# Mutating a minibinder against ribonuclease VapC

The starting design is a 64-residue helical minibinder that lays its second and third helices against ribonuclease VapC from Novosphingobium. All structures and binding effects here are computed estimates, and it would take experiments to confirm them.

Target sequence: MIVVDASLAVKWYLREALTFKALDILYEHGGGIIVPDLFVSEVTGALVRRANIDKARRPDSEIAIARFMGLFETDALTAIRSAPETLTRAAALAMDLGHPLKDCIYLALAMERECPLVTADAKFAVKAREVWEAVRVLGA

Starting binder: MGLTKEEIEKIEAIVKGELHGDPEAVREFFKKILERLEDEGAPDEVYMFVQDKYIEWIVRINQQ

In silico complex, binder last:
């Protein structure tokens, strides 16, 4: 079981650096990936932002969003509702690390479930390792 | 530039389950195609097609 964040998962649907490494995470860990419920909004938001920057990409983003939503009709990913206790811990982590709350929600879930967090955000990973040794950086 | 007819047919056969291969061999097949498409600067539509088919295959093998 692992937690992934949106920085990793957007690479499943966008042509970016490390896309195949991100697909390897889905290959190796599919059926054992958990995410906080905000993940759905974050990935969708990234696909929307790409179309807002370049309107010619709107058809591609619409396809990617539909395929991303379809993933939750399978057992590949499980979205976990963030309990008030989890959000309280995430807030404390965010203030301790000097980092945005949203990323610390992923970290709090991984610590709560005693499992790895895999992120494509190397700067976040450095901070997160101060409190959770099972933080991995995509491609490292 | 892009996918050959043979590659398209093999991709579709793999995803439909009509071509049975060792999962690692299938992974390497997709990896090499995606690497070549990137090196050639292939259109995003072609790259995303392969990306989508690989995800579809991954989901199938993990549900069994």

On binder helix 2, Arg27 pairs with VapC Asp24, while Lys31 and Leu34 rest on VapC Phe20. Around the turn, the binder's Glu38, Ala42 and Asp44 converge on VapC Arg15. On helix 3, Gln51 hydrogen-bonds to the target's backbone at Lys11, Trp12 and Leu14, and a hydrophobic stripe covers the target's Leu23, Leu26 and Tyr27.

Each mutant is built on and compared with the template, meaning the best design so far. Residues belong to the binder unless marked as VapC's or the target's.

## Arg27Val, Phe30Trp and Gln63Asn

The predicted effect of valine in place of Arg27, tryptophan in place of Phe30 and asparagine in place of Gln63 is neutral. Val27 still touches VapC Tyr27 but cannot pair with VapC Asp24. Lys31 takes over that salt bridge, which may compensate. Trp30 makes no lasting target contact, and Asn63 hydrogen-bonds to the backbone of VapC Asp75.

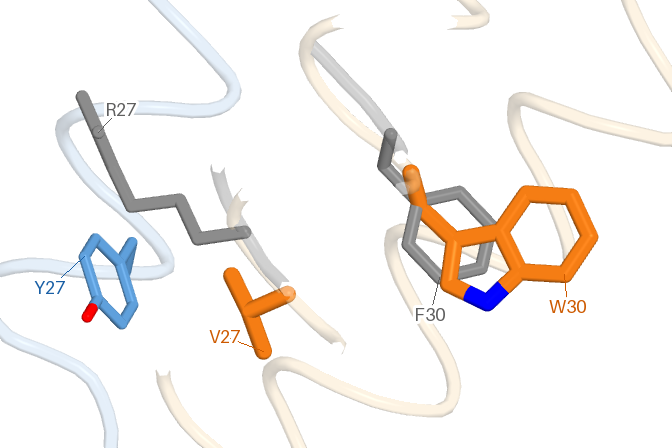
Arg27Val and Phe30Trp with VapC Tyr27, the old binder overlaid on the new pose, with old side chains gray, new ones orange and target residues blue. In every panel, a dashed line is a polar contact in that particular model; the text follows the consensus of the predictions, so the two can differ.

## Arg27His, Leu37Lys and Tyr47Trp

With histidine in place of Arg27, lysine in place of Leu37 and tryptophan in place of Tyr47, predicted affinity declines. His27 holds VapC Asp24 by a hydrogen bond, with Lys31 again supplying the salt bridge. Trp47 keeps the tyrosine's partners, but Gln51 loses its bond to VapC Leu14. The larger ring may disturb its neighbor, though no single mutation can be blamed.

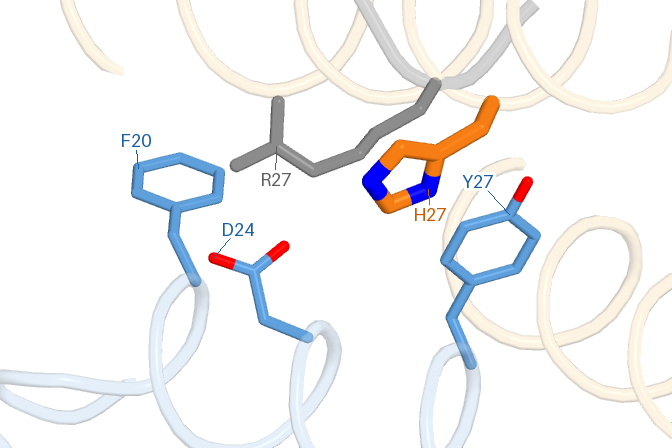
Arg27His with VapC Phe20, Asp24 and Tyr27.

## Glu24Gln

Carrying glutamine in place of Glu24, the mutant is expected to bind no differently from the template. Either side chain only grazes VapC Tyr27, so the charge seems to matter little here.

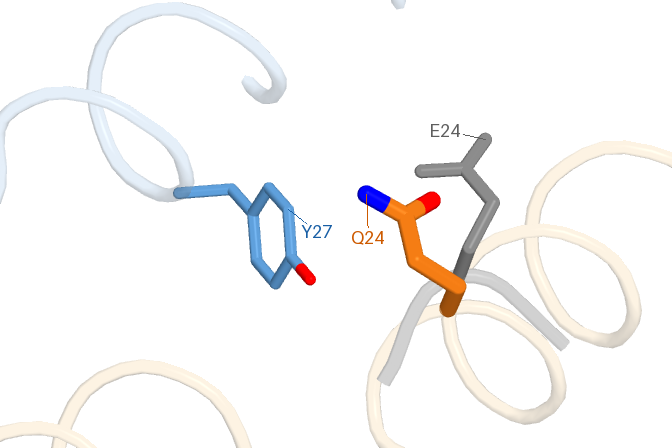
Glu24Gln beside VapC Tyr27.

## Lys31Thr, Leu37Asn, Pro43Val and Gln51Met

The mutant bearing threonine in place of Lys31, asparagine in place of Leu37, valine in place of Pro43 and methionine in place of Gln51 is predicted to fall far short of the template. Met51 leans on VapC Leu23 but has no amide to reproduce glutamine's bonds to the target backbone. The binder shifts, and VapC Arg15 trades its links to Ala42 and Asp44 for backbone bonds with Asn37 and Gly41. Losing Gln51 is a plausible cause, though not an isolated one.

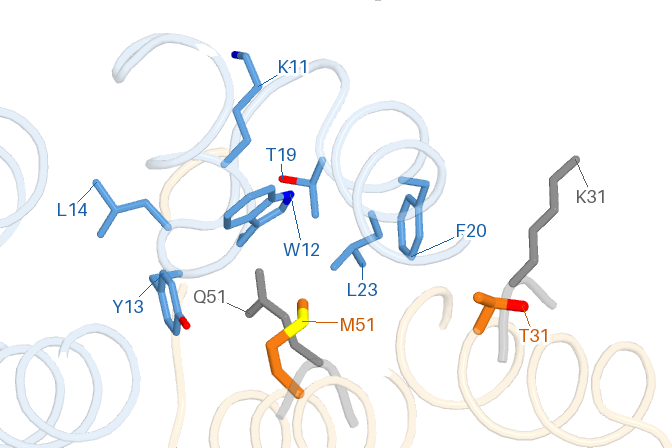
Gln51Met and Lys31Thr with VapC Lys11 to Leu14, Phe20 and Leu23.

## Leu34Lys, Trp57Phe and Ile58Asn

The computed effect of lysine in place of Leu34, phenylalanine in place of Trp57 and asparagine in place of Ile58 is negative. Lys34 still lies on VapC Phe20, but positions 57 and 61 both lose VapC Tyr27. Asn58 also sets a polar amide against the target's Leu26 and Tyr27. Poorer hydrophobic cover of that patch probably contributes.

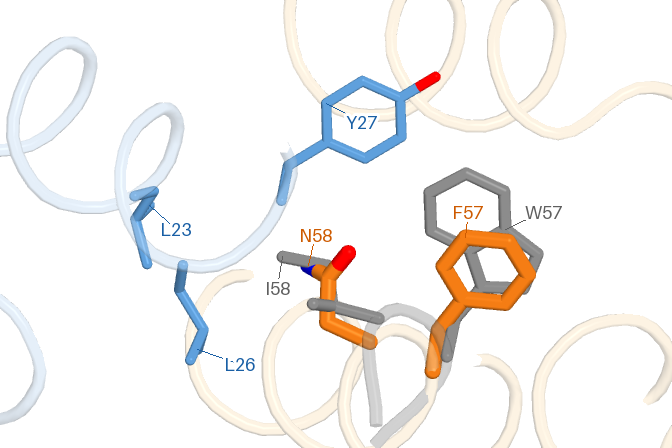
Ile58Asn and Trp57Phe with VapC Leu23, Leu26 and Tyr27.

## Gln51Tyr

For the mutant with tyrosine in place of Gln51, predicted affinity declines sharply. No reliable binding arrangement emerges, so there are no new contacts to read. Presumably a bulky ring cannot stand in for an amide that both donates and accepts hydrogen bonds against the target backbone.

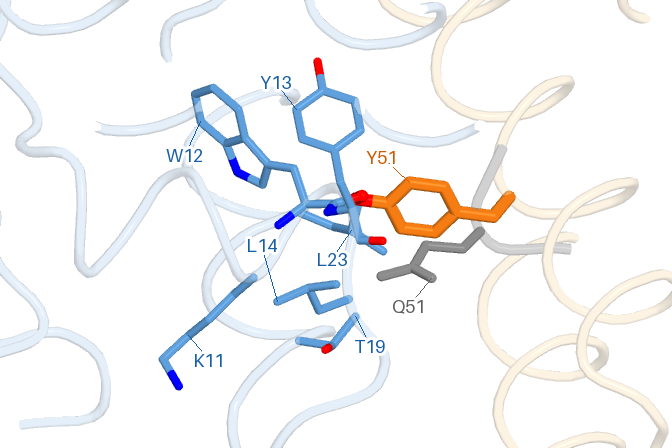
Gln51Tyr with VapC Lys11 to Leu14, Thr19 and Leu23.

## Arg27Glu, Leu37Trp and Asp52Ala

Carrying glutamate in place of Arg27, tryptophan in place of Leu37 and alanine in place of Asp52, the mutant is modelled as a much weaker binder. Glu27 puts a negative charge beside VapC Asp24, likely turning attraction into repulsion. Trp37 gains a backbone bond to VapC Arg15 and Ala52 meets VapC Arg67, while Gln51 loses its bond to VapC Trp12.

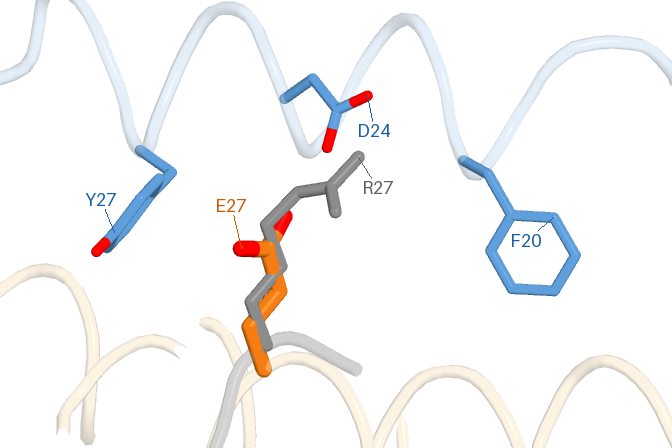
Arg27Glu with VapC Phe20, Asp24 and Tyr27.

## Gln63His

The binder bearing histidine in place of Gln63 performs like the template in the predictions. It gives up packing against VapC Thr74 and only brushes VapC Asp75, which suggests that this tail contact is worth little.

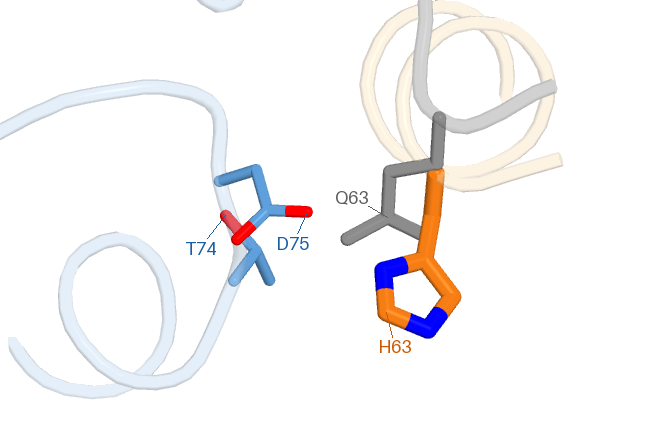
Gln63His near VapC Thr74 and Asp75.

## Glu38Asp, Ile55Val and Gln63Ser

The predicted effect of aspartate in place of Glu38, valine in place of Ile55 and serine in place of Gln63 is positive, and this mutant becomes the template. Asp38 keeps the salt bridge to VapC Arg15. Where isoleucine touches the target's Trp12, Tyr13, Leu23 and Leu26, Val55 retains only the last in this model, and Ser63 hardly reaches VapC Thr74. All three side chains are smaller, and the contacts do not explain the gain.

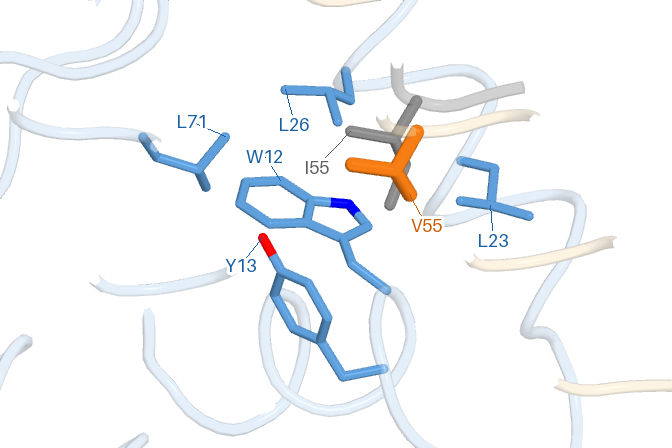
Ile55Val among VapC Trp12, Tyr13, Leu23, Leu26 and Leu71.

## Asn62His

With histidine in place of Asn62, computed affinity improves, and the mutation joins the template. Asparagine simply rests against VapC Gly30. Histidine keeps that contact and adds hydrogen bonds to the backbone of the target's Tyr27 and Gly30. A target helix ends here, and helix ends tend to leave backbone groups unpaired, so satisfying them likely explains the gain.

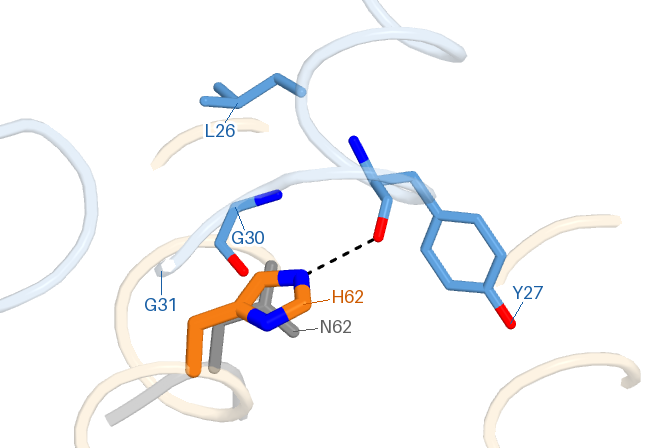
Asn62His with VapC Leu26, Tyr27, Gly30 and Gly31.

## Arg27Glu, Leu37Glu and Asp44Gln

Carrying glutamate in place of both Arg27 and Leu37, and glutamine in place of Asp44, the mutant is expected to bind far more weakly. Glu27 again faces the like charge of VapC Asp24. Gln44 exchanges salt bridges with the target's Arg15 and Arg57 for a hydrogen bond to its Asp60. Both changes could hurt, despite a new backbone bond from Glu37 to VapC Arg15.

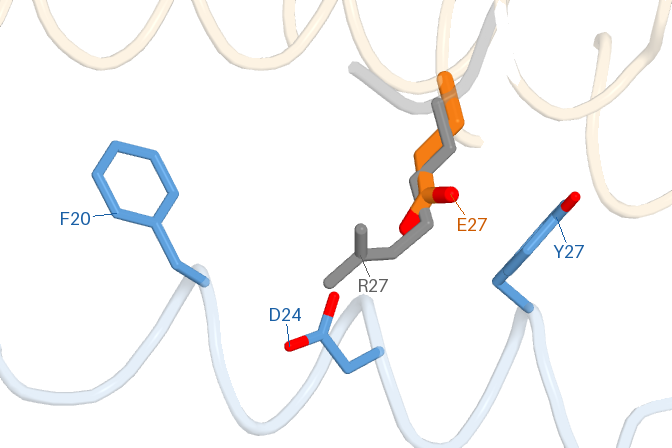
Arg27Glu beside VapC Phe20, Asp24 and Tyr27.

## Glu56Asp

The binder bearing aspartate in place of Glu56 is predicted to match the template. Asp56 forms a salt bridge with VapC Arg67, where glutamate has no steady partner. Ion pairs must pay for the water they displace, which may cancel the benefit.

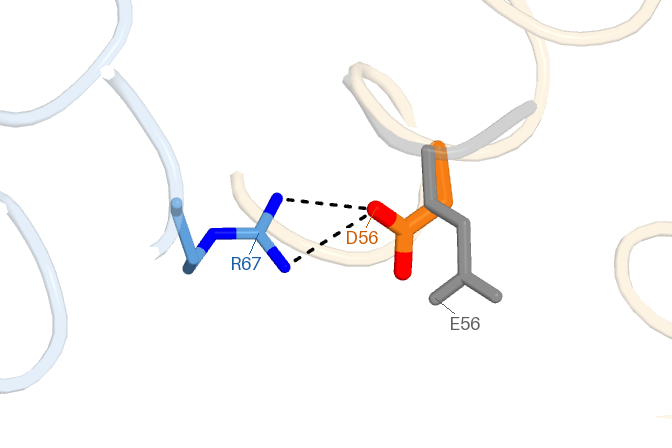
Glu56Asp with VapC Arg67.

## Tyr47Phe

The modelled effect of phenylalanine in place of Tyr47 is neutral, so the template keeps tyrosine. The ring stays on the target's Arg15 and Thr19 and adds its Phe20, which Lys31 and Tyr54 leave. Lys31 now pairs with VapC Asp24, and Arg27 with VapC Glu28. These gains and losses appear to balance.

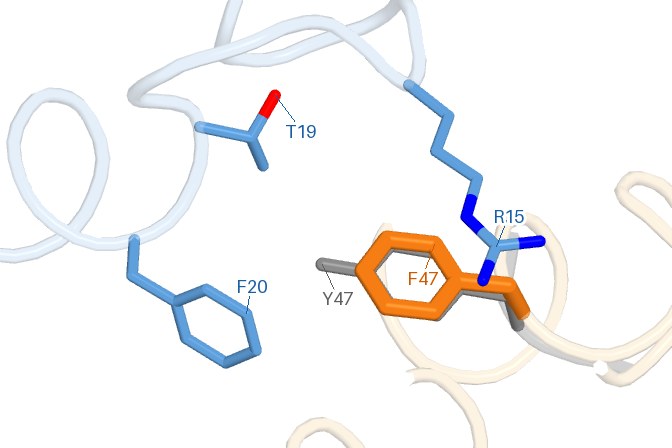
Tyr47Phe with VapC Arg15, Thr19 and Phe20.

## Glu24Gln, Tyr47Gln and Tyr54Asn

With glutamine in place of both Glu24 and Tyr47, and asparagine in place of Tyr54, predicted affinity drops steeply. Tyr54 covers the target's Phe20 and Leu23, whereas asparagine scarcely reaches the leucine, and Gln47 loses VapC Thr19. Stripping two rings from this largely nonpolar surface is the likeliest cause. Gln24 also forfeits the hydrogen bonds that Glu24 makes to VapC Tyr27 in this template.

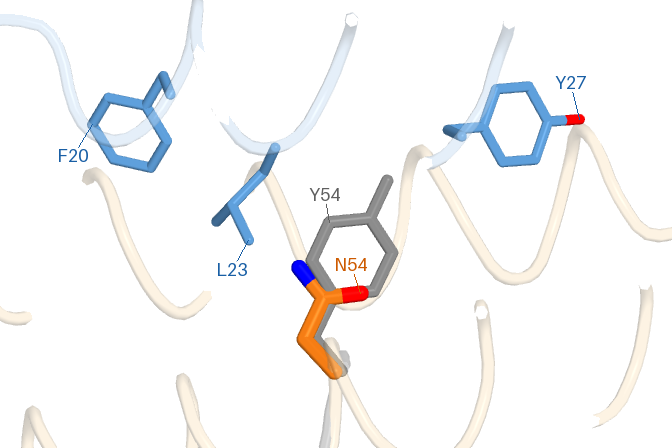
Tyr54Asn with VapC Phe20, Leu23 and Tyr27.

## Glu45Asp

Carrying aspartate in place of Glu45, the mutant is computed to bind much as the template does. The charge is unchanged, and neither residue has a lasting contact with VapC.

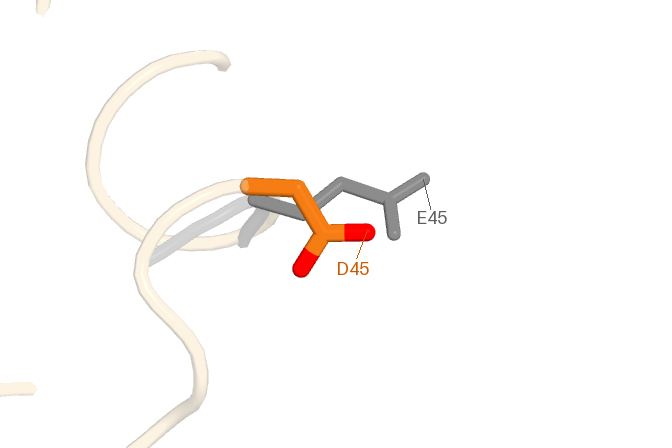
Glu45Asp, with no target residue near enough to draw.

## Ser63Glu

The binder bearing glutamate in place of Ser63 is expected to perform like the template. Both residues merely skim the target's loop around Thr74 and Asp75, which fits a tolerant position at the rim.

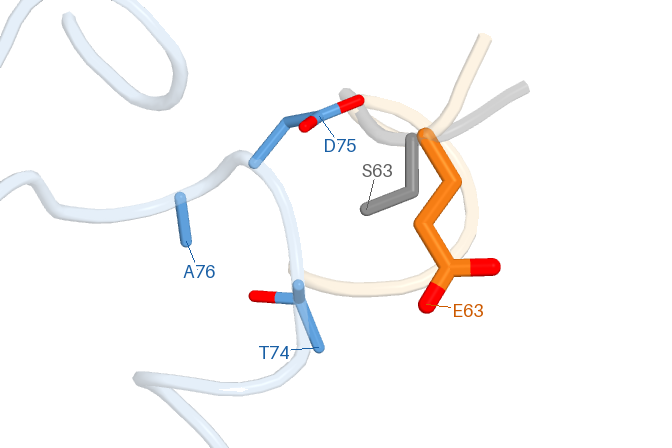
Ser63Glu near VapC Thr74, Asp75 and Ala76.

## Arg27Lys, Asp44Glu and Gln51Ser

The predicted effect of lysine in place of Arg27, glutamate in place of Asp44 and serine in place of Gln51 is strongly negative. Lys27 still pairs with VapC Asp24 and Glu44 with VapC Arg57, although position 44 loses its salt bridge to VapC Arg15. Ser51 makes none of glutamine's bonds to the target backbone. It is probably too short, so polarity alone seems insufficient here.

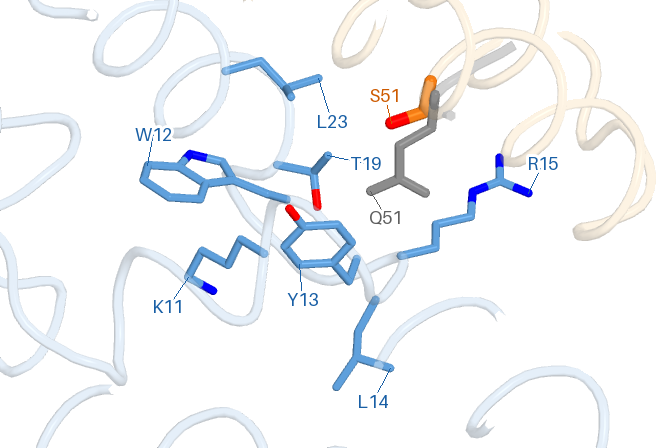
Gln51Ser with VapC Lys11 to Arg15, Thr19 and Leu23.

## Asp52Leu

For the mutant with leucine in place of Asp52, computed affinity holds steady. The template's salt bridge to VapC Arg67 goes, while Leu52 and Val55 settle against VapC Tyr13. Nonpolar packing apparently makes up for the lost ion pair.

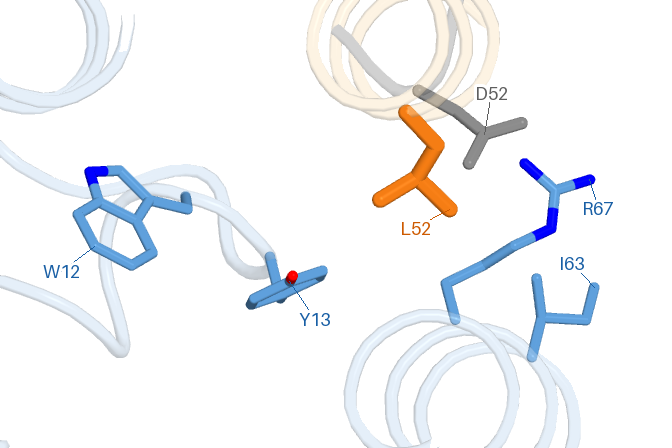
Asp52Leu with VapC Trp12, Tyr13, Ile63 and Arg67.

## Gly2Trp, Glu35Lys, Glu45Asp and Tyr47Phe

Carrying tryptophan in place of Gly2, lysine in place of Glu35, aspartate in place of Glu45 and phenylalanine in place of Tyr47, the mutant is predicted to bind more strongly and becomes the template. Phe47 again reaches VapC Phe20, with the same new salt bridges from Arg27 and Lys31. Lys35 only grazes VapC Phe20, and Trp2 and Asp45 have no steady target partner. Since Asp45 and Phe47 are each neutral alone, the gain may come from the other two mutations or from the combination. The contacts do not settle which.

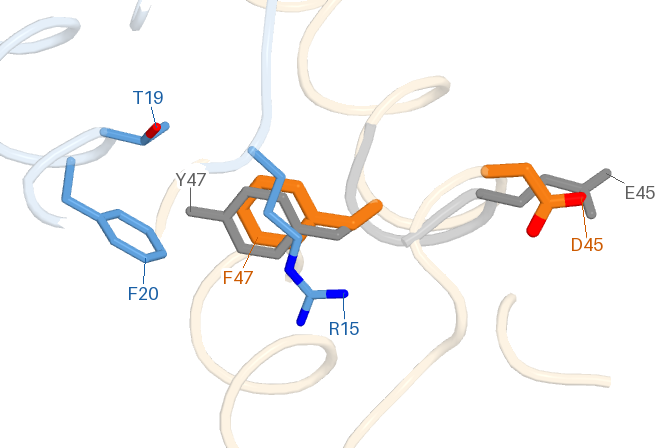
Tyr47Phe and Glu45Asp with VapC Arg15, Thr19 and Phe20.

## The final design and what VapC wants

The best design carries Trp2, Lys35, Asp38, Asp45, Phe47, Val55, His62 and Ser63. It is predicted to bind far better than the start, with a confidently modelled interface.

Final binder: MWLTKEEIEKIEAIVKGELHGDPEAVREFFKKILKRLDDEGAPDDVFMFVQDKYVEWIVRIHSQ

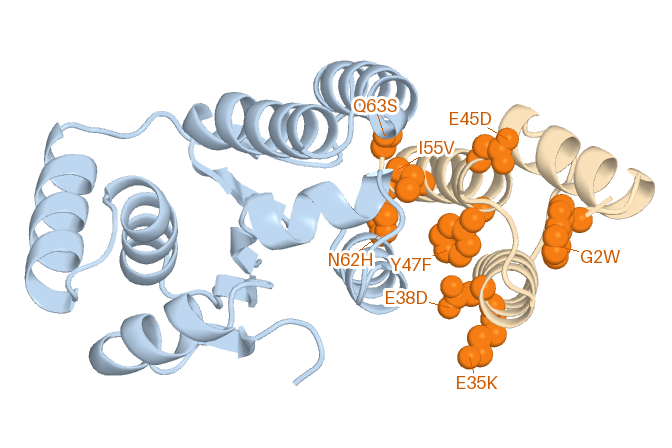
The final complex, with VapC pale blue, the binder pale orange and side chains that differ from the start as orange spheres.

The predictions favor side chains that hydrogen-bond to the target's backbone: glutamine at 51 and histidine at 62. They also favor complementary charge, with acids at 38 and 44 around VapC Arg15 and bases at 27 and 31 facing VapC Asp24. The nonpolar surface is best served by phenylalanine or tyrosine at 47, tyrosine at 54, and hydrophobic residues at 34, 55, 57, 58 and 61, which together cover the target's Phe20, Leu23, Leu26 and Tyr27. Positions 45, 52, 56 and 63 tolerate the single mutations tried.

The clearest thing to avoid is replacing Gln51. The predictions also disfavor an acid at 27 and small polar residues at 47, 54 or 58, although that evidence comes from combined mutations. Every mutant that changes Leu37 also fares worse, including both with Glu27, so keeping the leucine is prudent even though its own role is never isolated.